Target, a DUF86 domain-containing protein from Aquirufa: MKTSTPSSKERIEHILLAINKIQQYTADHTLQTFLNDPKTVEACLFNFTIIGEASLLIDKSLLEKIEYPWYKVKAFRNFILHEYHAIKMDVIWDTTVVVIPELKLVILALKSL

Starting antibody Fv, numbered sequentially along each chain: VH: EVKLEESGGGLVQPGGSMKLSCAASGFPFEILRMDWVRQSPEKGLEWVAEIHLFTRSGAIHYAESVKGRFTVSRDDSKSSVYLQMNSLRAEDTGIYYCSGNKFQYWGQGTLVTVSA VL: QVVLTQSPGIMSASPGEKVTITCSASSSVDSMYWFQQKPGTSPKLWIYSTSNLESGVPARFRGSGSGTSYSLTISRMEAEDAATYYCQQNYNYPRTFGGGTKLEIK

This is the structural model for those sequences.
């Protein structure tokens, strides 16, 4: 059985799915309940790595059509994978509530191209 | 080892301008939120400005007392944050700290004195 | 803006004494951050997200609270704990600090 490599459009859908999962998992949380729910924290971290990995594999020509610091998305994924023990979970909460909504708009714009 | 080092402080007359720099090393600067905080005997610790890591929406925020006069910026290639201060007033006098990652890291501060 | 009011402004404690410093917010916040500052030095993050001790902070420190009421507690005062302690909120803009509590050793 062969598997095909996902296209850039399919990877955009993977990113949107990961964003939606992060938002769903945190919708009824406060910072305090989030920090006391390690399963949810870890599920969010995993979905952040999916976002970073999928963004690395989208055609550069497509990513360049939207001005966004994609190198930071890669850097965040690398930090999670290699040094997540150094990341404070309240910073992950900030990323969820501040950054994810902005990234979602960027990814939706990318999808519409 | 994480280091933050502010520079550029000194004496300046009211109405003058000054640019502060903060050089960072020992951490992944490009994914960290950076803030400027000042301290004076009269007002204690006072948040001044903040610049976020993912900033298409430009999550740059200022204290009301400095809006329109101060501009924060960052240069990830130099691991540096800057604070351009214009139209300085006596009440801007204080020690200016740069701080990183939700106030986890602090520099040693640079003194800004606004006096005739 | 969220005004943080610390109490007391100044206090003294003998070695071994329990110390409690309070921080009252003018409106609800999701967490509180605490900083220790000694004369001539920068503030140091001491307690983050209400109850988590920063690396290197002695276990005798504890943070607690919710909503508008937060506290920092030292179970048994030691001489090295003499410092000024600030609370700080990251929930709303502008970010705000409390006025500080100067803790002295008797």
């Amino acid at each position: 059985m062969k598997t095909s490599t996902p296209s850039s459009k399919e990877r955009i859908e993977h990113i949107l799915l990961a964003i939606n999962k992060i938002q769903q998992y945190t919708a009824d949380h406060t910072l305090q309940t989030f920090l006391n729910d390690p399963k949810t924290v870890e599920a969010c971290l995993f979905n952040f790595t999916i976002i970073g990995e999928a963004s690395l594999l989208i055609d550069k020509s497509l990513l360049e059509k939207i001005e966004y610091p994609w190198y930071k998305v890669k850097a965040f994924r690398n930090f999670i994978l290699h040094e997540y023990h150094a990341i404070k979970m309240d910073v992950i909460w900030d990323t969820t509530v501040v950054v994810i909504p902005e990234l979602k708009l960027v990814i939706l714009a990318l999808k519409s191209l | 080892e994480v280091k933050l080092e502010e520079s550029g402080g000194g004496l300046v007359q009211p109405g003058g301008s000054m640019k502060l720099s903060c050089a960072a090393s020992g951490f992944p600067f490009e994914i960290l939120r950076m803030d400027w905080v000042r301290q004076s005997p009269e007002k204690g610790l006072e948040w001044v400005a903040e610049i976020h890591l993912f900033t298409r929406s430009g999550a740059i925020h200022y204290a009301e007392s400095v809006k329109g006069r101060f501009t924060v910026s960052r240069d990830d290639s130099k691991s540096s944050v800057y604070l351009q201060m214009n139209s300085l007033r006596a009440e801007d006098t204080g020690i200016y700290y740069c701080s990183g990652n939700k106030f986890q890291y602090w520099g040693q501060g640079t003194l800004v004195t606004v006096s005739a | 803006q969220v005004v943080l009011t610390q109490s007391p402004g100044i206090m003294s404690a003998s070695p071994g004494e329990k110390v409690t410093i309070t921080c009252s917010a003018s409106s609800s916040v999701d967490s509180m951050y605490w900083f220790q500052q000694k004369p001539g030095t920068s503030p140091k993050l001491w307690i983050y997200s209400t109850s988590n001790l920063e690396s290197g902070v002695p276990a005798r420190f504890r943070g607690s609270g919710s909503g508008t009421s937060y506290s920092l507690t030292i179970s048994r005062m030691e001489a090295e704990d003499a410092a000024t302690y600030y609370c700080q909120q990251n929930y709303n803009y502008p970010r705000t600090f409390g006025g500080g509590t100067k803790l002295e050793i008797k």

Every structure and binding effect described here is computed, not measured.

## Mutant 1: heavy R56G/light Y48R

The changes remove an arginine from CDR-H2 and add one to the light framework. Neither old residue has assignable contacts, because the starting antibody has no reliable placement on the target. The modelled interface deteriorates. The mutant is also unplaced, so contacts cannot explain the result.

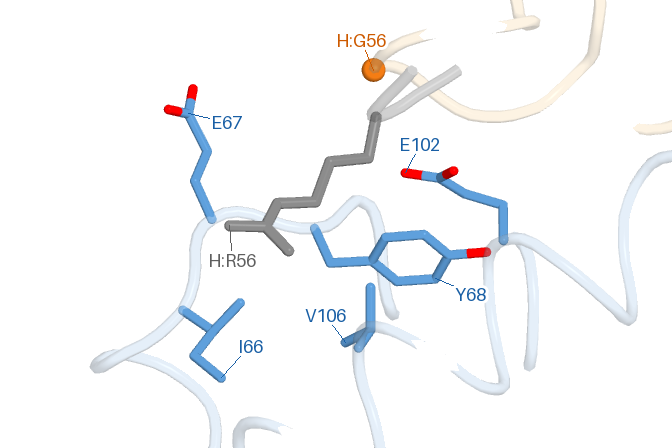
Heavy R56G near target Tyr68 and Glu102, with the old side chain gray, the new one orange and target residues blue. The close-ups each come from a single predicted structure, whose polar contacts are dashed; the text goes by what most predictions agree on, which may be fewer bonds.

## Mutant 2: heavy L32F

Heavy Leu32 in CDR-H1, likewise without defined contacts, becomes phenylalanine. The modelled interface improves, and this mutant becomes the baseline. Heavy Phe32 rests against target Phe79, and the meeting of two aromatic rings probably gives the loop a foothold on that helix.

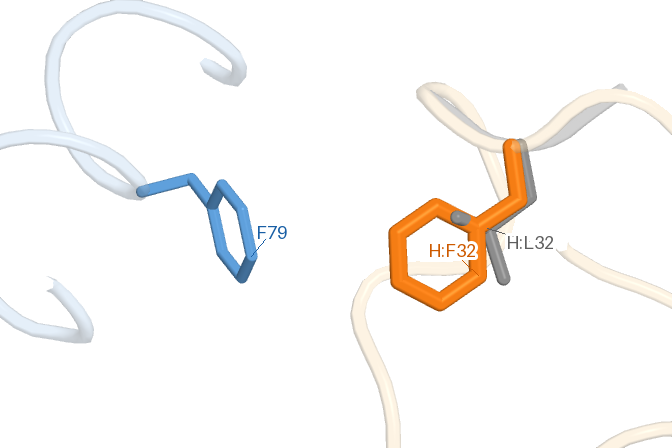
Heavy L32F beside target Phe79.

## Mutant 3: heavy I31L

Heavy Ile31 in CDR-H1 lies against target Ala75, Phe76 and Phe79. With leucine there, the modelled interface deteriorates, and the change is dropped. The antibody's placement becomes uncertain, suggesting that this hydrophobic contact depends on where the side chain branches.

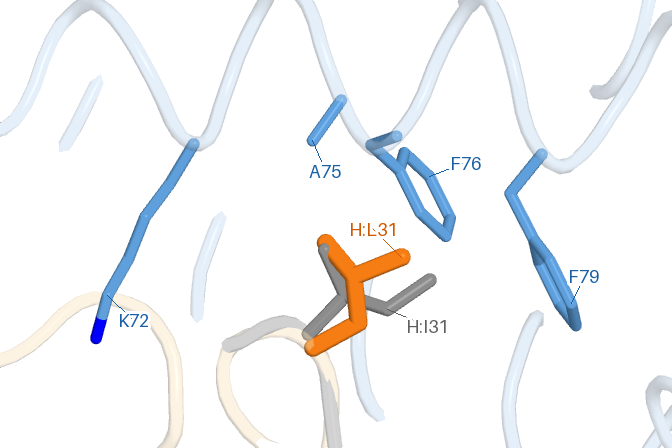
Heavy I31L with target Lys72, Ala75, Phe76 and Phe79.

## Mutant 4: heavy F29S/F54M

Heavy Phe29 in CDR-H1 has no consistent partner, while heavy Phe54 in CDR-H2 touches target Lys72, Val73 and Val99. The modelled interface improves, and both changes join the baseline.

Heavy Met54 keeps those contacts, reaches target Phe76 and Thr95, and makes a backbone hydrogen bond to target Tyr68. Heavy Pro28, Ser29 and Ile31 gain backbone hydrogen bonds to target Lys72, while heavy Glu30 moves from target Tyr71, Lys72 and Ala75 to Phe79. Flexible methionine may fit the hydrophobic patch better, and serine may let CDR-H1 settle, but their contributions cannot be separated.

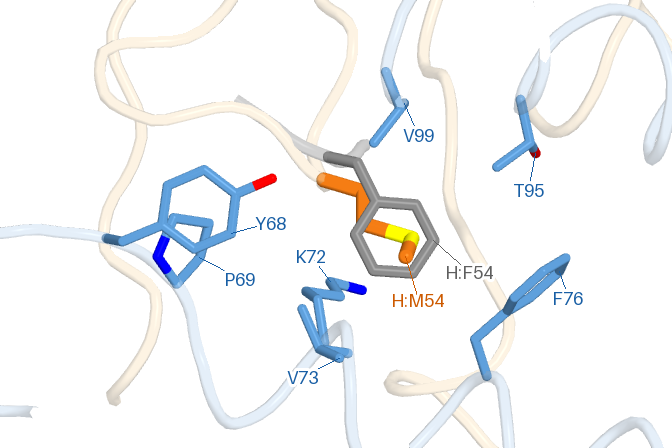
Heavy F54M among target Tyr68, Lys72, Val73, Phe76 and Val99.

## Mutant 5: heavy E30G/R56Q

Heavy Glu30 touches target Phe79 and sits near the like charge of target Glu83. Heavy Arg56 lies against target Tyr68 and makes a backbone hydrogen bond to target Glu102. The modelled interface deteriorates sharply, so the baseline stands. No reliable placement remains. Any relief of repulsion may be outweighed by a looser CDR-H1 or by losing a positive charge near target Glu102.

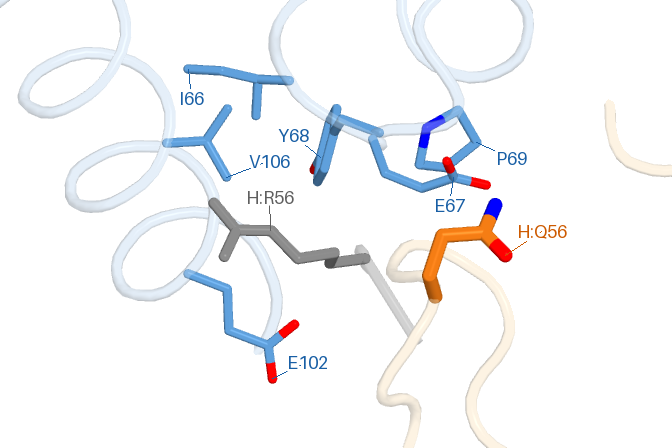
Heavy R56Q near target Glu67, Tyr68 and Glu102.

## Mutant 6: heavy T55I/R56Q

In CDR-H2, heavy Thr55 touches target Val99 and Glu102, and heavy Arg56 spans target Tyr68 and Glu102. On replacing both, the modelled interface deteriorates greatly, and neither change is kept. The docking becomes uncertain, possibly because a hydroxyl and a positive charge both disappear beside an acidic residue.

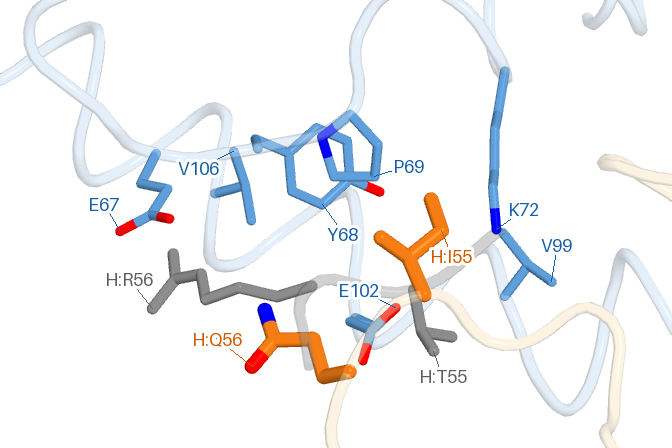
Heavy T55I/R56Q with target Tyr68, Val99 and Glu102.

## Mutant 7: heavy T55Y/heavy R56H/light E54Y

The same CDR-H2 pair changes along with light Glu54, which forms a salt bridge from CDR-L2 to target Lys88. The modelled interface deteriorates severely, leaving the baseline in place. The mutant has no dependable placement. Rings may crowd CDR-H2, and tyrosine cannot preserve the salt bridge, but no single change can be blamed.

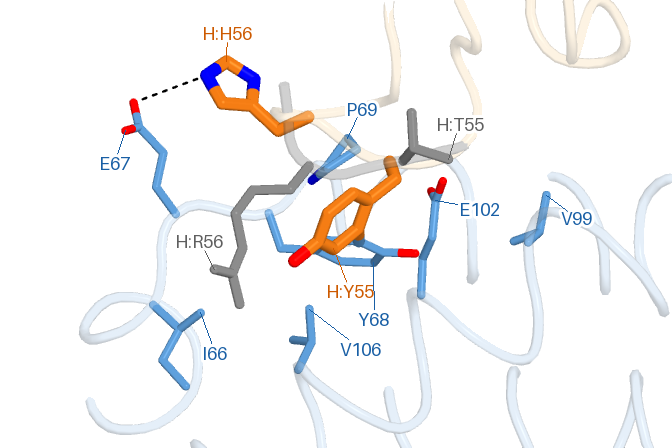
Heavy T55Y/R56H near target Tyr68, Val99 and Glu102.

## Mutant 8: heavy T55W/light D30H

Heavy Thr55 sits against target Val99 and Glu102, and light Asp30 in CDR-L1 touches target Leu31. The modelled interface deteriorates by a wide margin, and the pair is discarded. New contacts cannot be assigned. Tryptophan may be too bulky here, although the light change could also contribute.

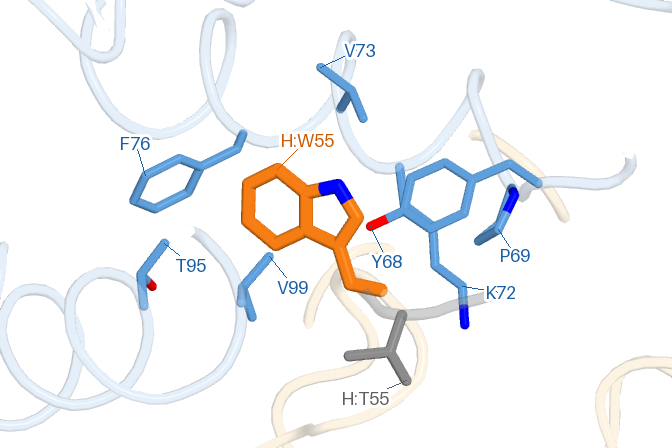
Heavy T55W with target Tyr68, Pro69 and Val99.

## Mutant 9: heavy S29Y/F32L

Heavy Ser29 bonds through its backbone to target Lys72, and heavy Phe32 now contacts target Lys72, Ala75, Phe76 and Phe79. The modelled interface deteriorates, so both old residues stay.

Heavy Tyr29 touches target Ala75 but lacks the hydrogen bond, and heavy Leu32 reaches only target Phe76. Heavy Met54 loses target Thr95, while heavy Lys102 gains a salt bridge to target Asp94. Together with mutant 2, this suggests that phenylalanine covers the helix better than leucine.

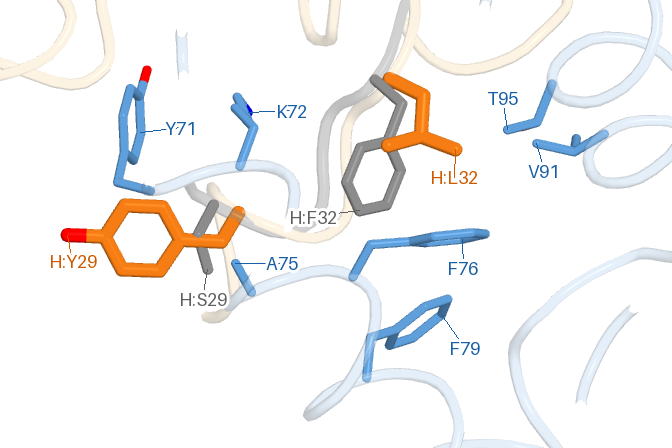
Heavy S29Y/F32L with target Lys72, Ala75, Phe76 and Phe79.

## Mutant 10: heavy T55I

Heavy Thr55, next to target Val99 and Glu102, now changes alone. The modelled interface deteriorates sharply, and threonine stays. Isoleucine is enough to unsettle the docking without the second change of mutant 6. Both residues are beta-branched, so extra bulk or the missing hydroxyl is the likely cause.

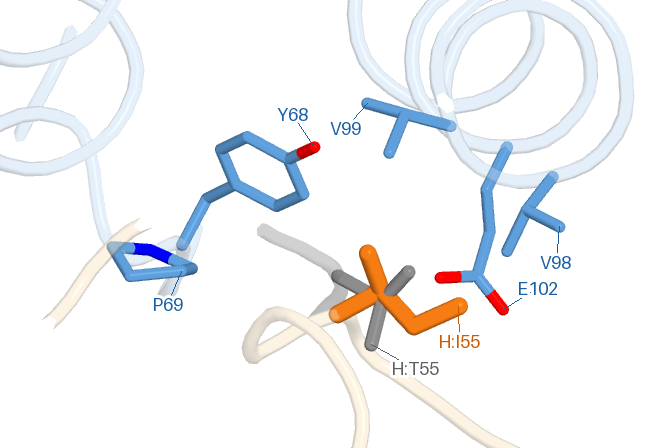
Heavy T55I beside target Val98, Val99 and Glu102.

## Mutant 11: heavy H52F/L53A/R56Y

In CDR-H2, heavy His52 touches target Val98, heavy Leu53 grazes target Pro69 and Lys72, and heavy Arg56 engages target Tyr68 and Glu102. The modelled interface deteriorates greatly, and the baseline holds. No trustworthy contacts remain to explain why. Every replacement of heavy Arg56 accompanies a decline, though always alongside other changes.

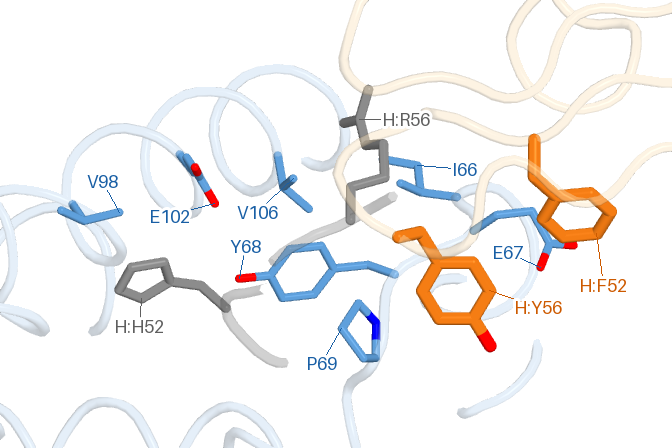
Heavy H52F/R56Y with target Tyr68, Val98 and Glu102.

## Mutant 12: heavy P28S/H52Y/K102L

Heavy Pro28 in CDR-H1 makes a backbone hydrogen bond to target Lys72, and heavy His52 touches target Val98. Heavy Lys102 in CDR-H3 lies along target Asp90 and Asp94, hydrogen bonding to the former's backbone. The modelled interface improves greatly, making this the baseline.

Heavy Ser28 preserves the backbone bond. Heavy Tyr52 keeps target Val98 and adds a hydrogen bond to target Asp94, while heavy Leu102 contacts target Asp90, Val91 and Asp94. Heavy Met54 and Thr55 lose target Thr95 and Val99, respectively. Tyrosine's longer polar reach and leucine's hydrophobic contact plausibly help, but no change is tested alone.

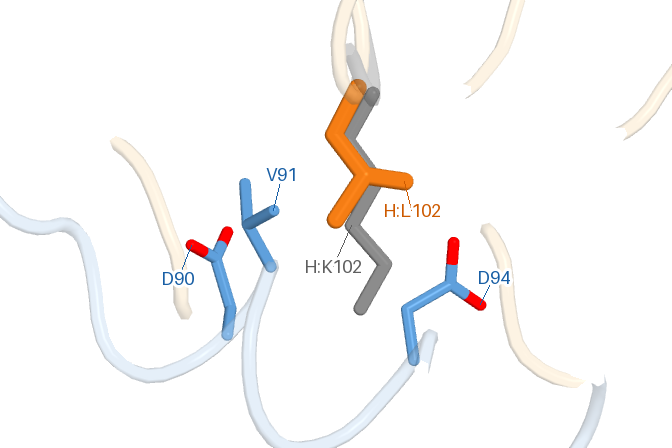
Heavy K102L with target Asp90, Val91 and Asp94.

## Mutant 13: heavy M54Y

Heavy Met54 nestles among target Lys72, Val73, Phe76 and Val99, with a backbone bond to target Tyr68. With tyrosine, the modelled interface deteriorates severely, so methionine is retained. Heavy Tyr54 loses only target Val73, but heavy Phe32 also trades target Lys72 and Ala75 for Val91. A rigid, polar-tipped ring probably fits poorly and shifts the neighboring loop.

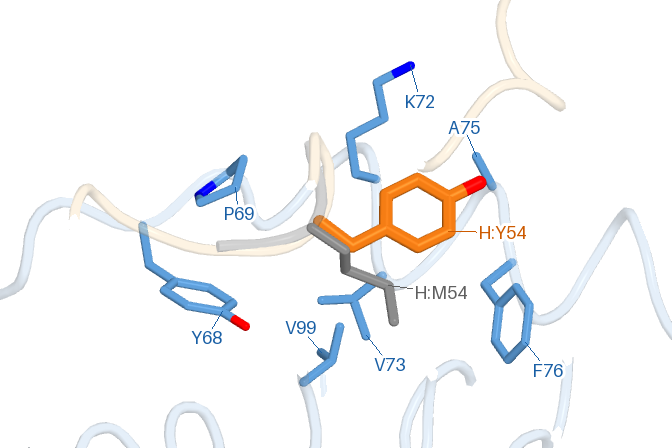
Heavy M54Y among target Lys72, Val73, Phe76 and Val99.

## Mutant 14: heavy L53I/heavy T55N/light D30T

Heavy Leu53 brushes target Pro69 and Lys72, heavy Thr55 touches target Glu102, and light Asp30 meets target Leu31. The modelled interface deteriorates steeply, and none of the changes is kept.

Heavy Ile53 rests against target Lys72, heavy Asn55 adds target Tyr68 and Val99, and heavy Asn55 and Ser57 hydrogen bond to target Glu102. Light Thr30 only skims target Leu31 and Gln32. These contacts, mostly gains, do not explain the decline.

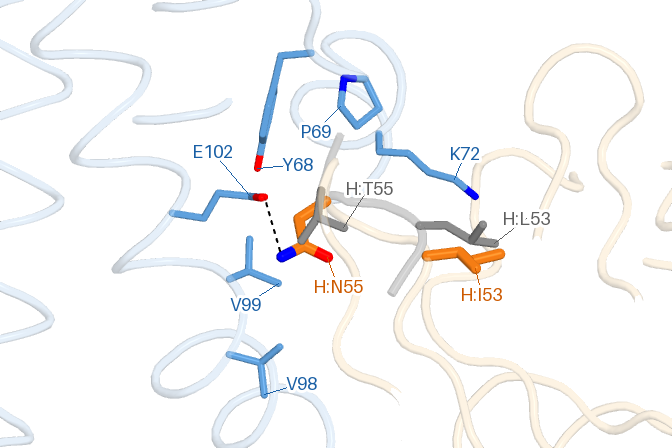
Heavy L53I/T55N with target Tyr68, Lys72, Val99 and Glu102.

## Mutant 15: heavy I31L

This change returns on a baseline where heavy Ile31 contributes a backbone hydrogen bond to target Lys72. The modelled interface is essentially unchanged, and isoleucine stays. Heavy Leu31 keeps the bond, and heavy Thr55 regains target Val99. Unlike in mutant 3, the position acts through its backbone, which probably makes side-chain shape less important.

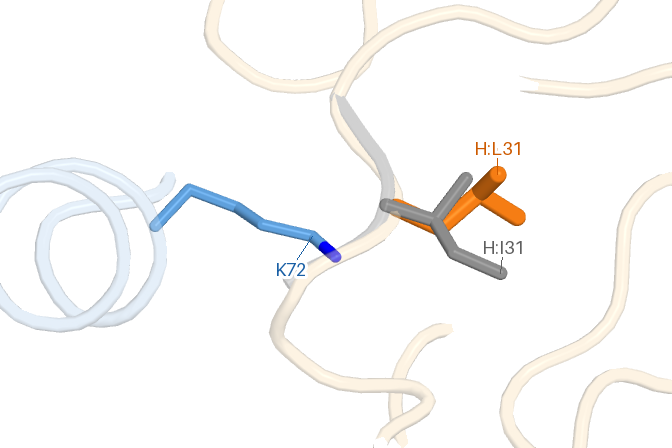
Heavy I31L beside target Lys72.

## What the predictions favor

The best design is mutant 12, which carries heavy P28S/F29S/L32F/H52Y/F54M/K102L. Its modelled interface is confidently placed and greatly improved over the start.

Final sequence: VH: EVKLEESGGGLVQPGGSMKLSCAASGFSSEIFRMDWVRQSPEKGLEWVAEIYLMTRSGAIHYAESVKGRFTVSRDDSKSSVYLQMNSLRAEDTGIYYCSGNLFQYWGQGTLVTVSA VL: QVVLTQSPGIMSASPGEKVTITCSASSSVDSMYWFQQKPGTSPKLWIYSTSNLESGVPARFRGSGSGTSYSLTISRMEAEDAATYYCQQNYNYPRTFGGGTKLEIK

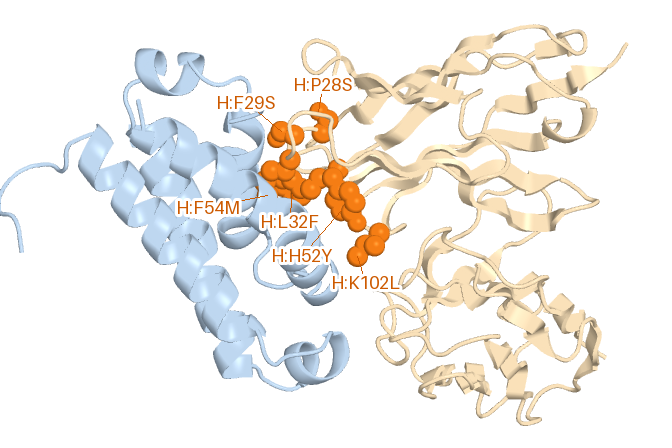
The final complex, with the target pale blue, the antibody pale orange and side chains that differ from the start as orange spheres.

The predictions favor hydrophobic side chains of particular shapes around target Phe76: phenylalanine at heavy 32, extending to target Phe79, and flexible methionine at heavy 54, reaching target Val73 and Val99. The CDR-H1 backbone holds target Lys72, with small serines at heavy 28 and 29. Around target Asp94, the favored design offers a salt bridge from heavy Arg33, a hydrogen bond from heavy Tyr52 and nonpolar contact from heavy Leu102. Light Tyr33 and Ser49 hydrogen bond to target Asp90, and light Glu54 pairs with target Lys88.

Near target Glu102, the predictions favor keeping small, polar heavy Thr55 and, less certainly, positively charged heavy Arg56. They argue against leucine at heavy 32, tyrosine at heavy 54 and larger residues at heavy 55, where isoleucine is the clearest case. Extra contacts alone do not ensure better predicted binding.